Side-chain preferences of a minibinder for a Leucobacter RES domain protein

A tryptophan on a strand, followed by a loop rich in polar residues, marked the binding site on this RES domain-containing protein from Leucobacter. Every structure and every effect on binding described here came from computation, and none was measured.

Target: MPEALRLYRCYPRTAGARPGRPGHWSFVPRPQFHGRWDNSDLFDSWYFSRTAVGAIAESFYNKRRWIPEVFLTPAGEPRALAEFRYSGPGLIDLDDAAALVRLGVRPSEVVVQDLGVTQGIARRLFEADGDVRGGLSWWSSQMPSETSALLWSHGGQPPAGLELVGIQALGAEHPAVVEAAARLYREVG

Starting binder: MTELEIAKELFEIVSKRFQALQAEAIDKQGDDIDPAFGGGVKLSEEAIALMVLLKQIYKRIKELEA

Folding the sequences together gives this model.
Amino acid sequence: MPEALRLYRCYPRTAGARPGRPGHWSFVPRPQFHGRWDNSDLFDSWYFSRTAVGAIAESFYNKRRWIPEVFLTPAGEPRALAEFRYSGPGLIDLDDAAALVRLGVRPSEVVVQDLGVTQGIARRLFEADGDVRGGLSWWSSQMPSETSALLWSHGGQPPAGLELVGIQALGAEHPAVVEAAARLYREVG
Amino acid sequence: MTELEIAKELFEIVSKRFQALQAEAIDKQGDDIDPAFGGGVKLSEEAIALMVLLKQIYKRIKELEA
Repeated sequence: MPEALRLYRCYPRTAGARPGRPGHWSFVPRPQFHGRWDNSDLFDSWYFSRTAVGAIAESFYNKRRWIPEVFLTPAGEPRALAEFRYSGPGLIDLDDAAALVRLGVRPSEVVVQDLGVTQGIARRLFEADGDVRGGLSWWSSQMPSETSALLWSHGGQPPAGLELVGIQALGAEHPAVVEAAARLYREVG
Repeated sequence: MTELEIAKELFEIVSKRFQALQAEAIDKQGDDIDPAFGGGVKLSEEAIALMVLLKQIYKRIKELEA
């Protein structure tokens, strides 16, 4: 009955990268301590958007002009947009008011730019439900109409239930890039 | 003019202000920080309030489209 979730992630792809190594979609750096929900002593954090546009917005919002060089890695290779299907345990929905009441979390705490607060929330939620939930979902702070997702895992392995659907090279002309730039009021080219 | 059309227009108006504030923050703080790791651009209190408001307008839009 429930359809698997589609998840999207931008990453600095290196052609020929081996699984689990930098430049491969299955790599996350460890330890992680600067991400909104990171708790490296408890879990690895894998960040996604529920949409391609959202993933691009979260990755590039800090560039005022989206020239072609923005979409290249330092090595000069195109950055990539990976699409996944996720069929693992359900996510804790931090955009759901009933859930927030039950969890004792305020909406302001979800959006706050204080890692102590946000990482503390993630730790509490993982300690309570990490065995039966796959992670969190919340609204994108860079494009509030989109939903972000965190999946947790262990040992540097990809989250259970995550299947790669495809990888696309990003560039200034990519349709999702054009749409994200328009919605963020960024100049392209 | 339907309620949905009004909500979409409000979302657009507020979004333009939010994006202007985000752009100002980027101009002031630089763009060499990796935003995915919480070291991204610090937003003003006005921008954060608009972000919260945008989410509420968006939720209403989704309700009206259902």

The 66-residue binder had two helices joined by a long loop. Helix 1 lay against the target's Tyr61, Arg64 and Tyr185, the loop ran past its Asn62 and Gln113, and helix 2 faced its Asp95, Val111, Pro144 and that tryptophan, Trp139. Each variant was compared with the parent sequence, meaning the best design up to that point.

1. Y58F removed the hydroxyl from a helix 2 tyrosine that rested against the target's Ser145. The calculation had no real preference, and tyrosine stayed. Phenylalanine kept the same contact, suggesting that the hydroxyl contributed little.

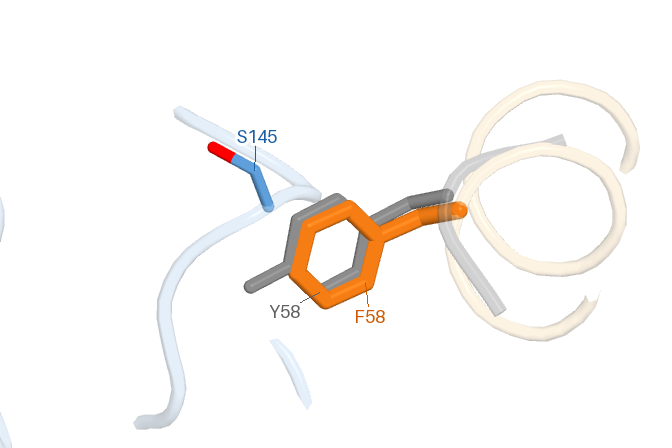
Y58F beside target Ser145, with the old side chain in gray, the new one in orange and the target in blue. These views use one predicted model apiece and draw its polar contacts as dashes; some don't hold up in repeat predictions, and the text doesn't count them.

2. V41I enlarged a loop valine that touched target Tyr61 and hydrogen-bonded through its backbone to Tyr61 and Gln113. Predicted binding was about the same, so valine remained. Isoleucine preserved those bonds, as expected of main-chain interactions, and its added contact with target Asn62 apparently mattered little.

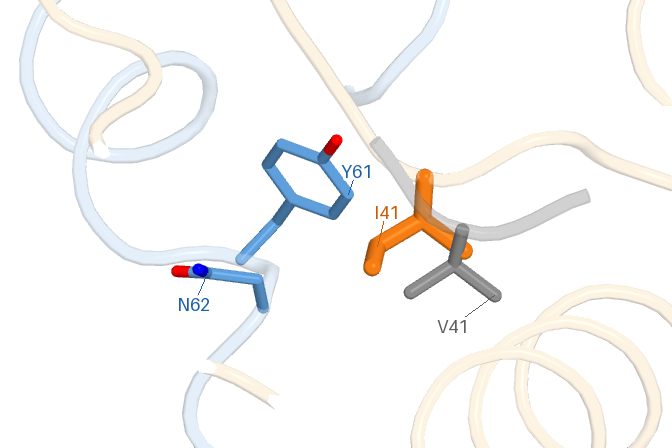
V41I with target Tyr61 and Asn62.

3. K16Q took the charge off a helix 1 residue lying against target Tyr185. The variant scored level with the parent sequence and was set aside. Glutamine leaned on the same tyrosine, so this contact probably did not depend on a positive charge.

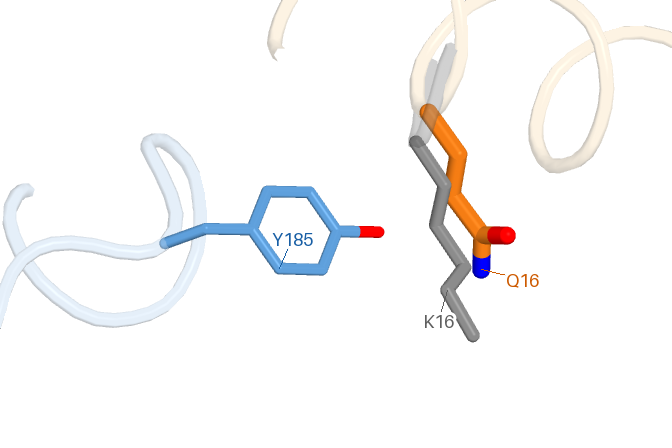
K16Q next to target Tyr185.

4. D31Q replaced a loop aspartate that formed a salt bridge with target Lys63, and met both Asn62 and Lys63 through packing and backbone hydrogen bonds. The calculation was indifferent, and aspartate was retained. Glutamine had no steady contact with the target. The lost interactions may have been worth little, as is common when water competes for polar groups.

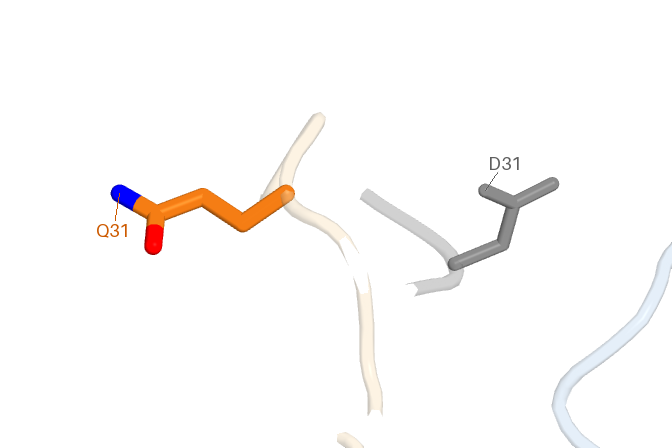
D31Q, with the old binder overlaid on the new pose and no target residue near enough to draw.

5. K55R exchanged one basic residue for another in helix 2, where lysine paired with target Asp95, touched Trp139 and hydrogen-bonded to the Pro144 backbone. The substitution was favored by the calculation and entered the parent sequence. Arginine kept these interactions, packed against Asp95 and added a hydrogen bond to target Thr147. Its flat guanidinium group can serve several acceptors at once, a likely advantage here, although contacts also shifted elsewhere.

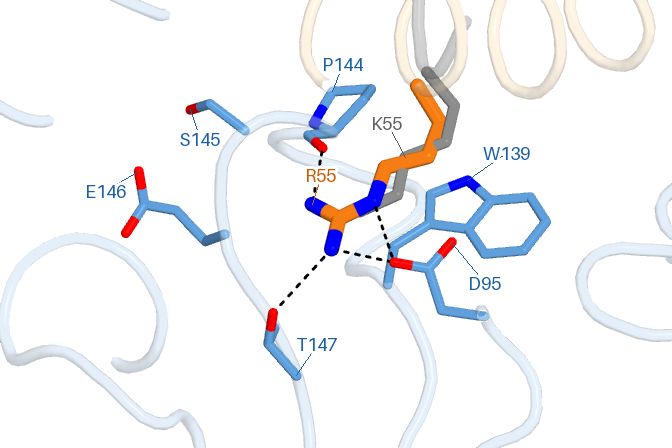
K55R among target Asp95, Trp139, Pro144 and Thr147.

6. M51N put a short amide in place of a helix 2 methionine that contacted target Val111 and Ser141. This variant was predicted to bind far better and became the parent sequence. Asparagine hydrogen-bonded to target Trp139 and to the backbone of Ser140 and Ser141, while sitting against Ser141 and Pro144. The amide probably satisfied polar groups that methionine could only cover.

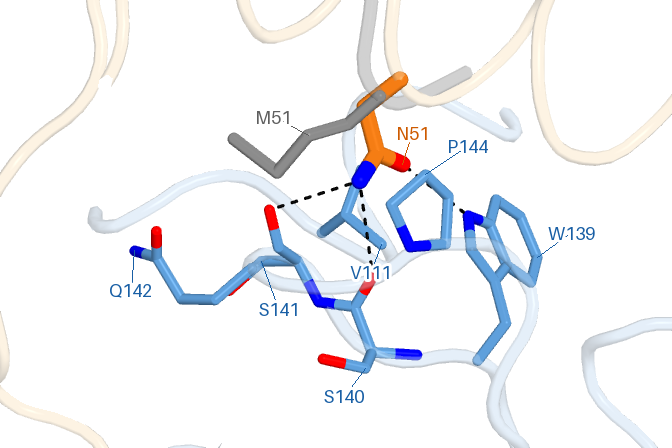
M51N with target Val111, Trp139, Ser140, Ser141 and Pro144.

7. Q19Y introduced a ring into helix 1, where glutamine then touched only target Tyr185. The variant was superior by the score, and the substitution was carried forward. Tyrosine lay against both Leu184 and Tyr185 of the target, plausibly burying more nonpolar surface. The binder's nearby Gln22 also gained a hydrogen bond to target Arg186.

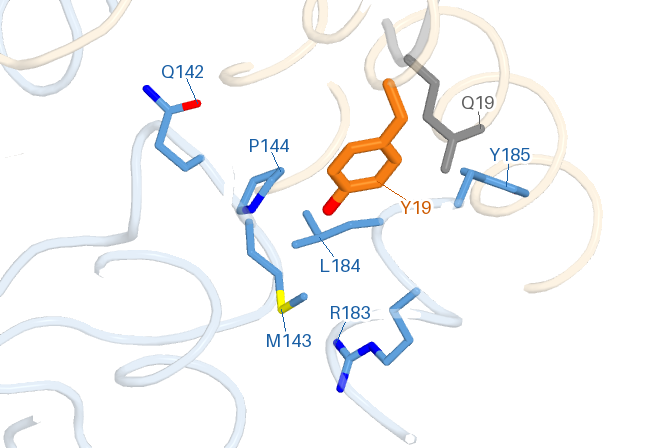
Q19Y near target Gln142, Pro144, Leu184 and Tyr185.

8. R55V shortened the helix 2 arginine, which by then engaged target Asp95, Trp139, Thr147 and the backbone of Pro144 and Ser145. It was disfavored by the calculation, so arginine stayed. Valine reached only Trp139, and the missing salt bridge and hydrogen bonds were the likely cost.

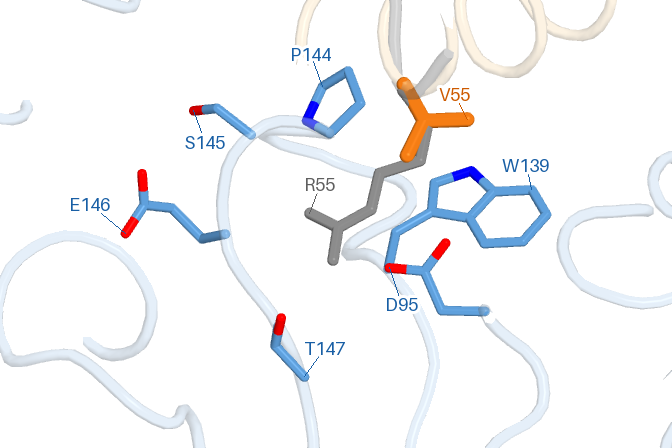
R55V with target Asp95, Trp139, Pro144, Ser145 and Thr147.

9. N51T placed a different small polar residue in helix 2, where asparagine bonded to target Trp139 and the backbone of Ser140 and Ser141. The variant was predicted to bind worse and was dropped. Threonine still touched target Ser141 and Pro144 and bonded to Trp139 through its own backbone, but the bonds to the target's main chain disappeared. Polarity alone seemed insufficient without the reach and geometry of the amide.

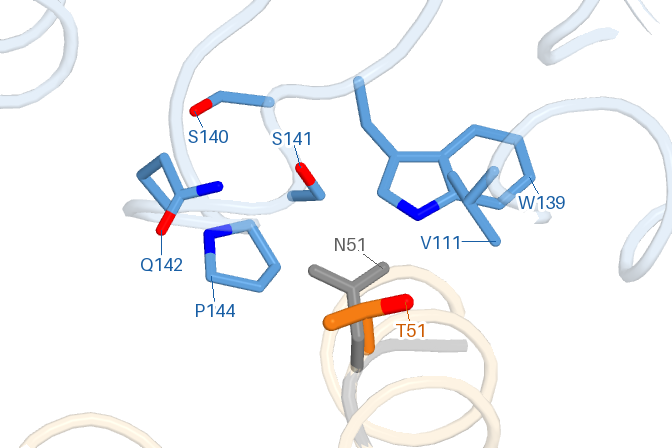
N51T beside target Trp139, Ser140, Ser141 and Pro144.

10. V52I extended a helix 2 valine in contact with target Pro107. The score hardly moved, leaving the parent sequence unchanged. Isoleucine also reached target Ser108 and Val111, but the binder's Ile48 and Asn51 lost contact with Val111, so packing may simply have been redistributed.

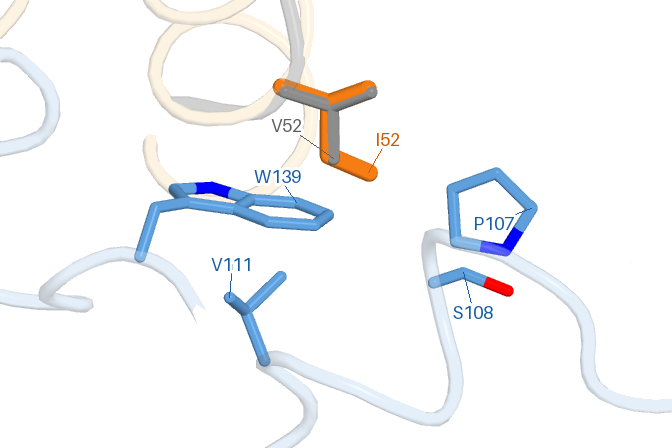
V52I with target Pro107, Ser108, Val111 and Trp139.

11. I48Y set an aromatic residue in helix 2 where isoleucine met target Val111. The calculation rated the two about equally, and isoleucine was kept. Tyrosine spread across target Val111, Val112 and Gln113 and hydrogen-bonded to the Gln113 backbone. The binder's Leu43 stopped packing against Gln113, perhaps cancelling the gain.

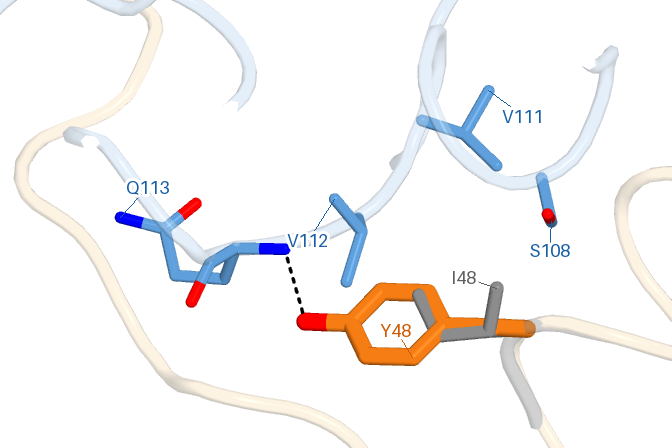
I48Y alongside target Ser108, Val111, Val112 and Gln113.

12. R55I put a branched hydrocarbon in place of the helix 2 arginine linking target Asp95, Trp139, Pro144, Ser145 and Thr147. The variant was inferior by the score and went no further. Like valine, isoleucine retained only the Trp139 contact, again suggesting that nonpolar packing could not replace the polar network.

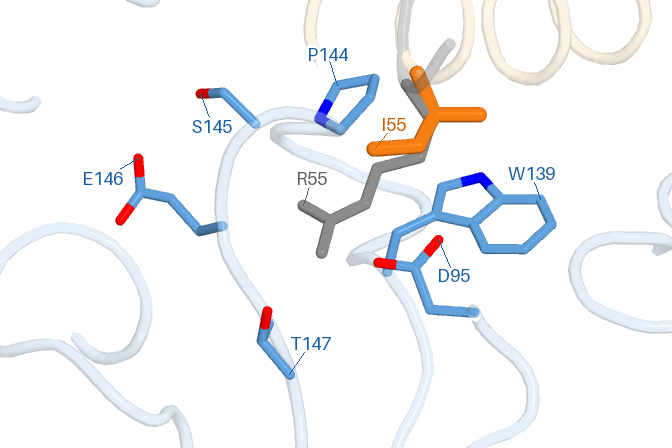
R55I among target Asp95, Trp139, Pro144, Ser145 and Thr147.

13. F37Y added a hydroxyl to a loop phenylalanine that only grazed target His34. Predicted binding was essentially unchanged, and phenylalanine remained. Tyrosine brushed target Pro12 instead, and neither ring seemed engaged enough for the difference to matter.

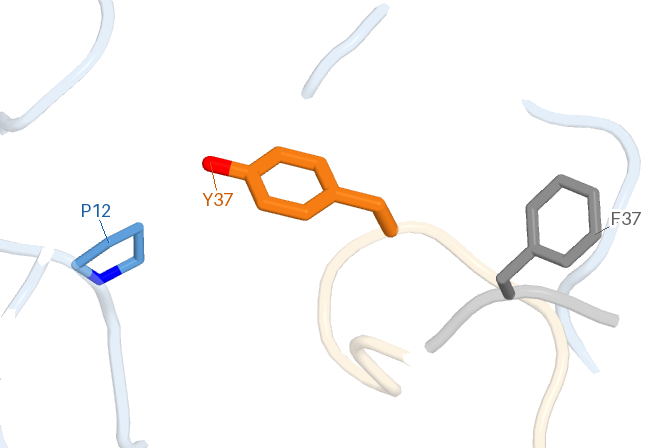
F37Y near target Pro12, with the old binder overlaid on the new pose.

14. G38Y gave a large side chain to a loop glycine that had only glancing contact with target His34 and Leu115. The calculation favored the substitution, which joined the parent sequence. Tyrosine settled against His34, and their backbones formed a hydrogen bond. The binder's Pro35 and Gly39 gained backbone bonds to target Tyr61 and Arg36, respectively, so the benefit may have come partly from better seating of the loop.

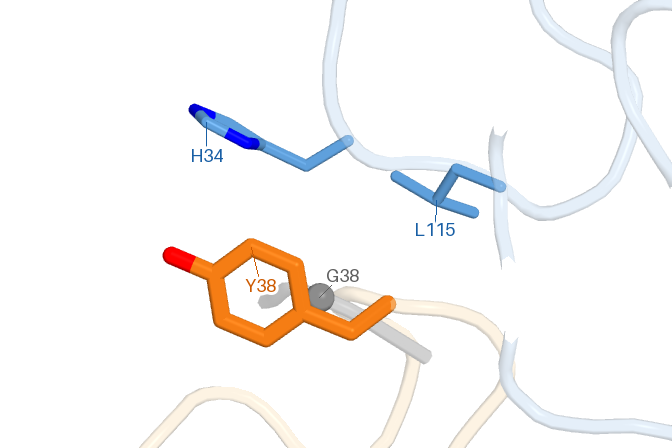
G38Y with target His34 and Leu115.

15. L54F enlarged a helix 2 leucine resting on target Pro144. This variant was predicted to bind worse, and leucine stayed. Phenylalanine touched target Ser145 as well, but the binder lost the hydrogen bonds from its Asn51 to target Ser140 and from its Gly39 to target Arg36, along with the packing of its Arg55 against target Asp95. The ring probably nudged more useful interactions out of place.

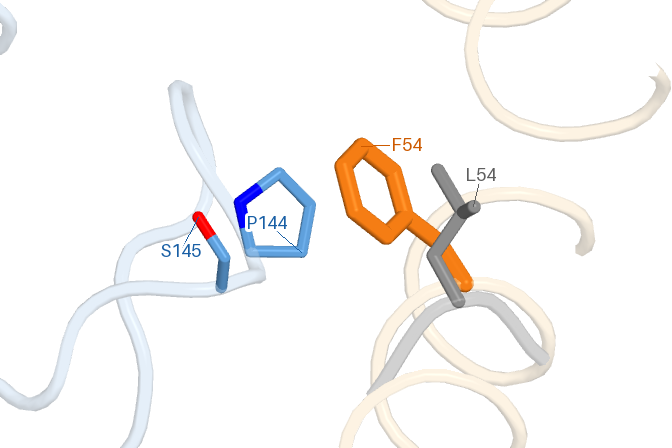
L54F beside target Pro144 and Ser145.

16. F37W widened the ring of the loop phenylalanine, which now lay against target His34. The result was a near tie by the score, and the parent sequence stood. Tryptophan found the same partner, and its extra surface apparently went unused.

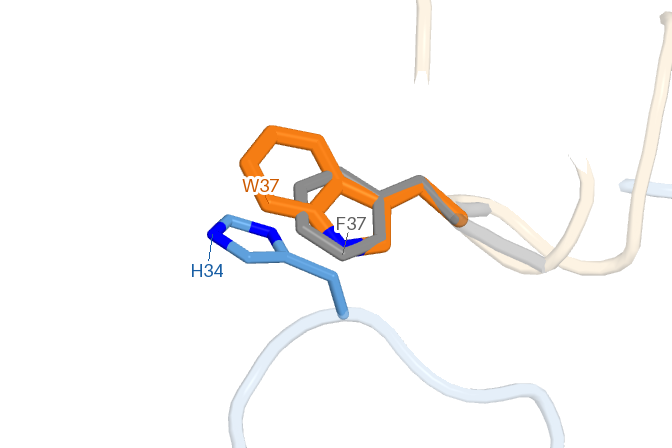
F37W next to target His34.

17. Q22L replaced a helix 1 glutamine that hydrogen-bonded to target Arg186 and to both the side chain and backbone of Gln142. It was disfavored by the calculation and was not kept. Leucine touched Gln142 but could make none of those bonds, which likely explained the decline. The binder's Ala23 and Ile26 also lost contact with target Arg64.

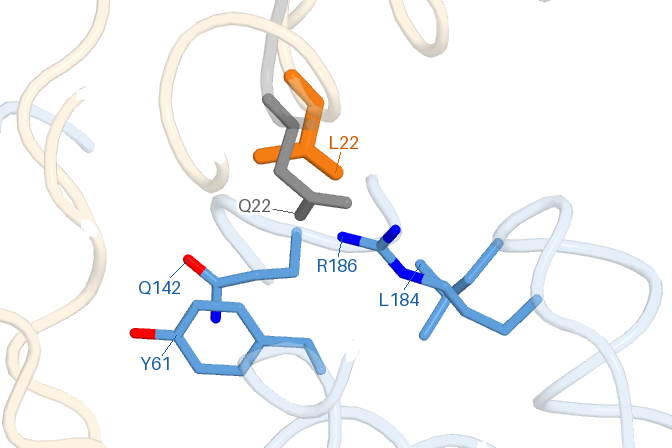
Q22L with target Tyr61, Gln142, Leu184 and Arg186.

The best design combined K55R, M51N, Q19Y and G38Y. It was predicted to bind far better than the start, and its interface was modelled with confidence.

Final binder: MTELEIAKELFEIVSKRFYALQAEAIDKQGDDIDPAFYGGVKLSEEAIALNVLLRQIYKRIKELEA

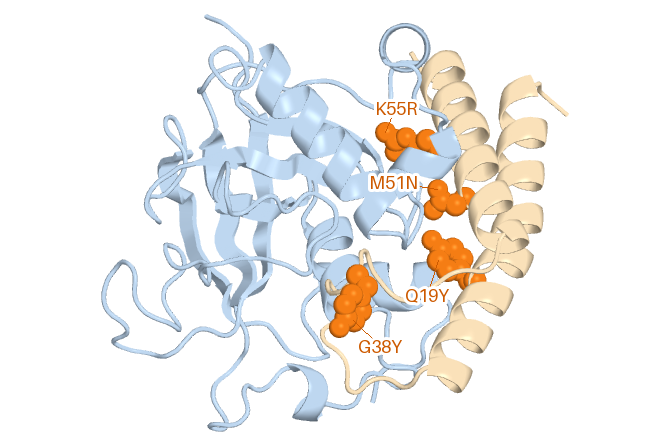
The final complex, with the target in pale blue, the binder in pale orange and the side chains that differ from the start as orange spheres.

Against this target, the predictions favored well-fitted polar side chains facing the stretch from Trp139 to Thr147. On the binder, that meant asparagine at 51 for the tryptophan and adjoining backbone, arginine at 55 to join that stretch to target Asp95, and glutamine at 22 for target Gln142 and Arg186. They also favored tyrosine at 19, against target Leu184 and Tyr185, and at 38, against target His34.

The predictions argued against aliphatic replacements at binder positions 22 and 55, methionine or threonine at 51, and phenylalanine in place of leucine at 54. Positions 16, 31, 37, 41, 48, 52 and 58 tolerated the substitutions tried without clear gain. Extra contact alone did not reliably improve predicted binding, and every disfavored variant had given up hydrogen bonds to the target's Trp139 to Thr147 stretch.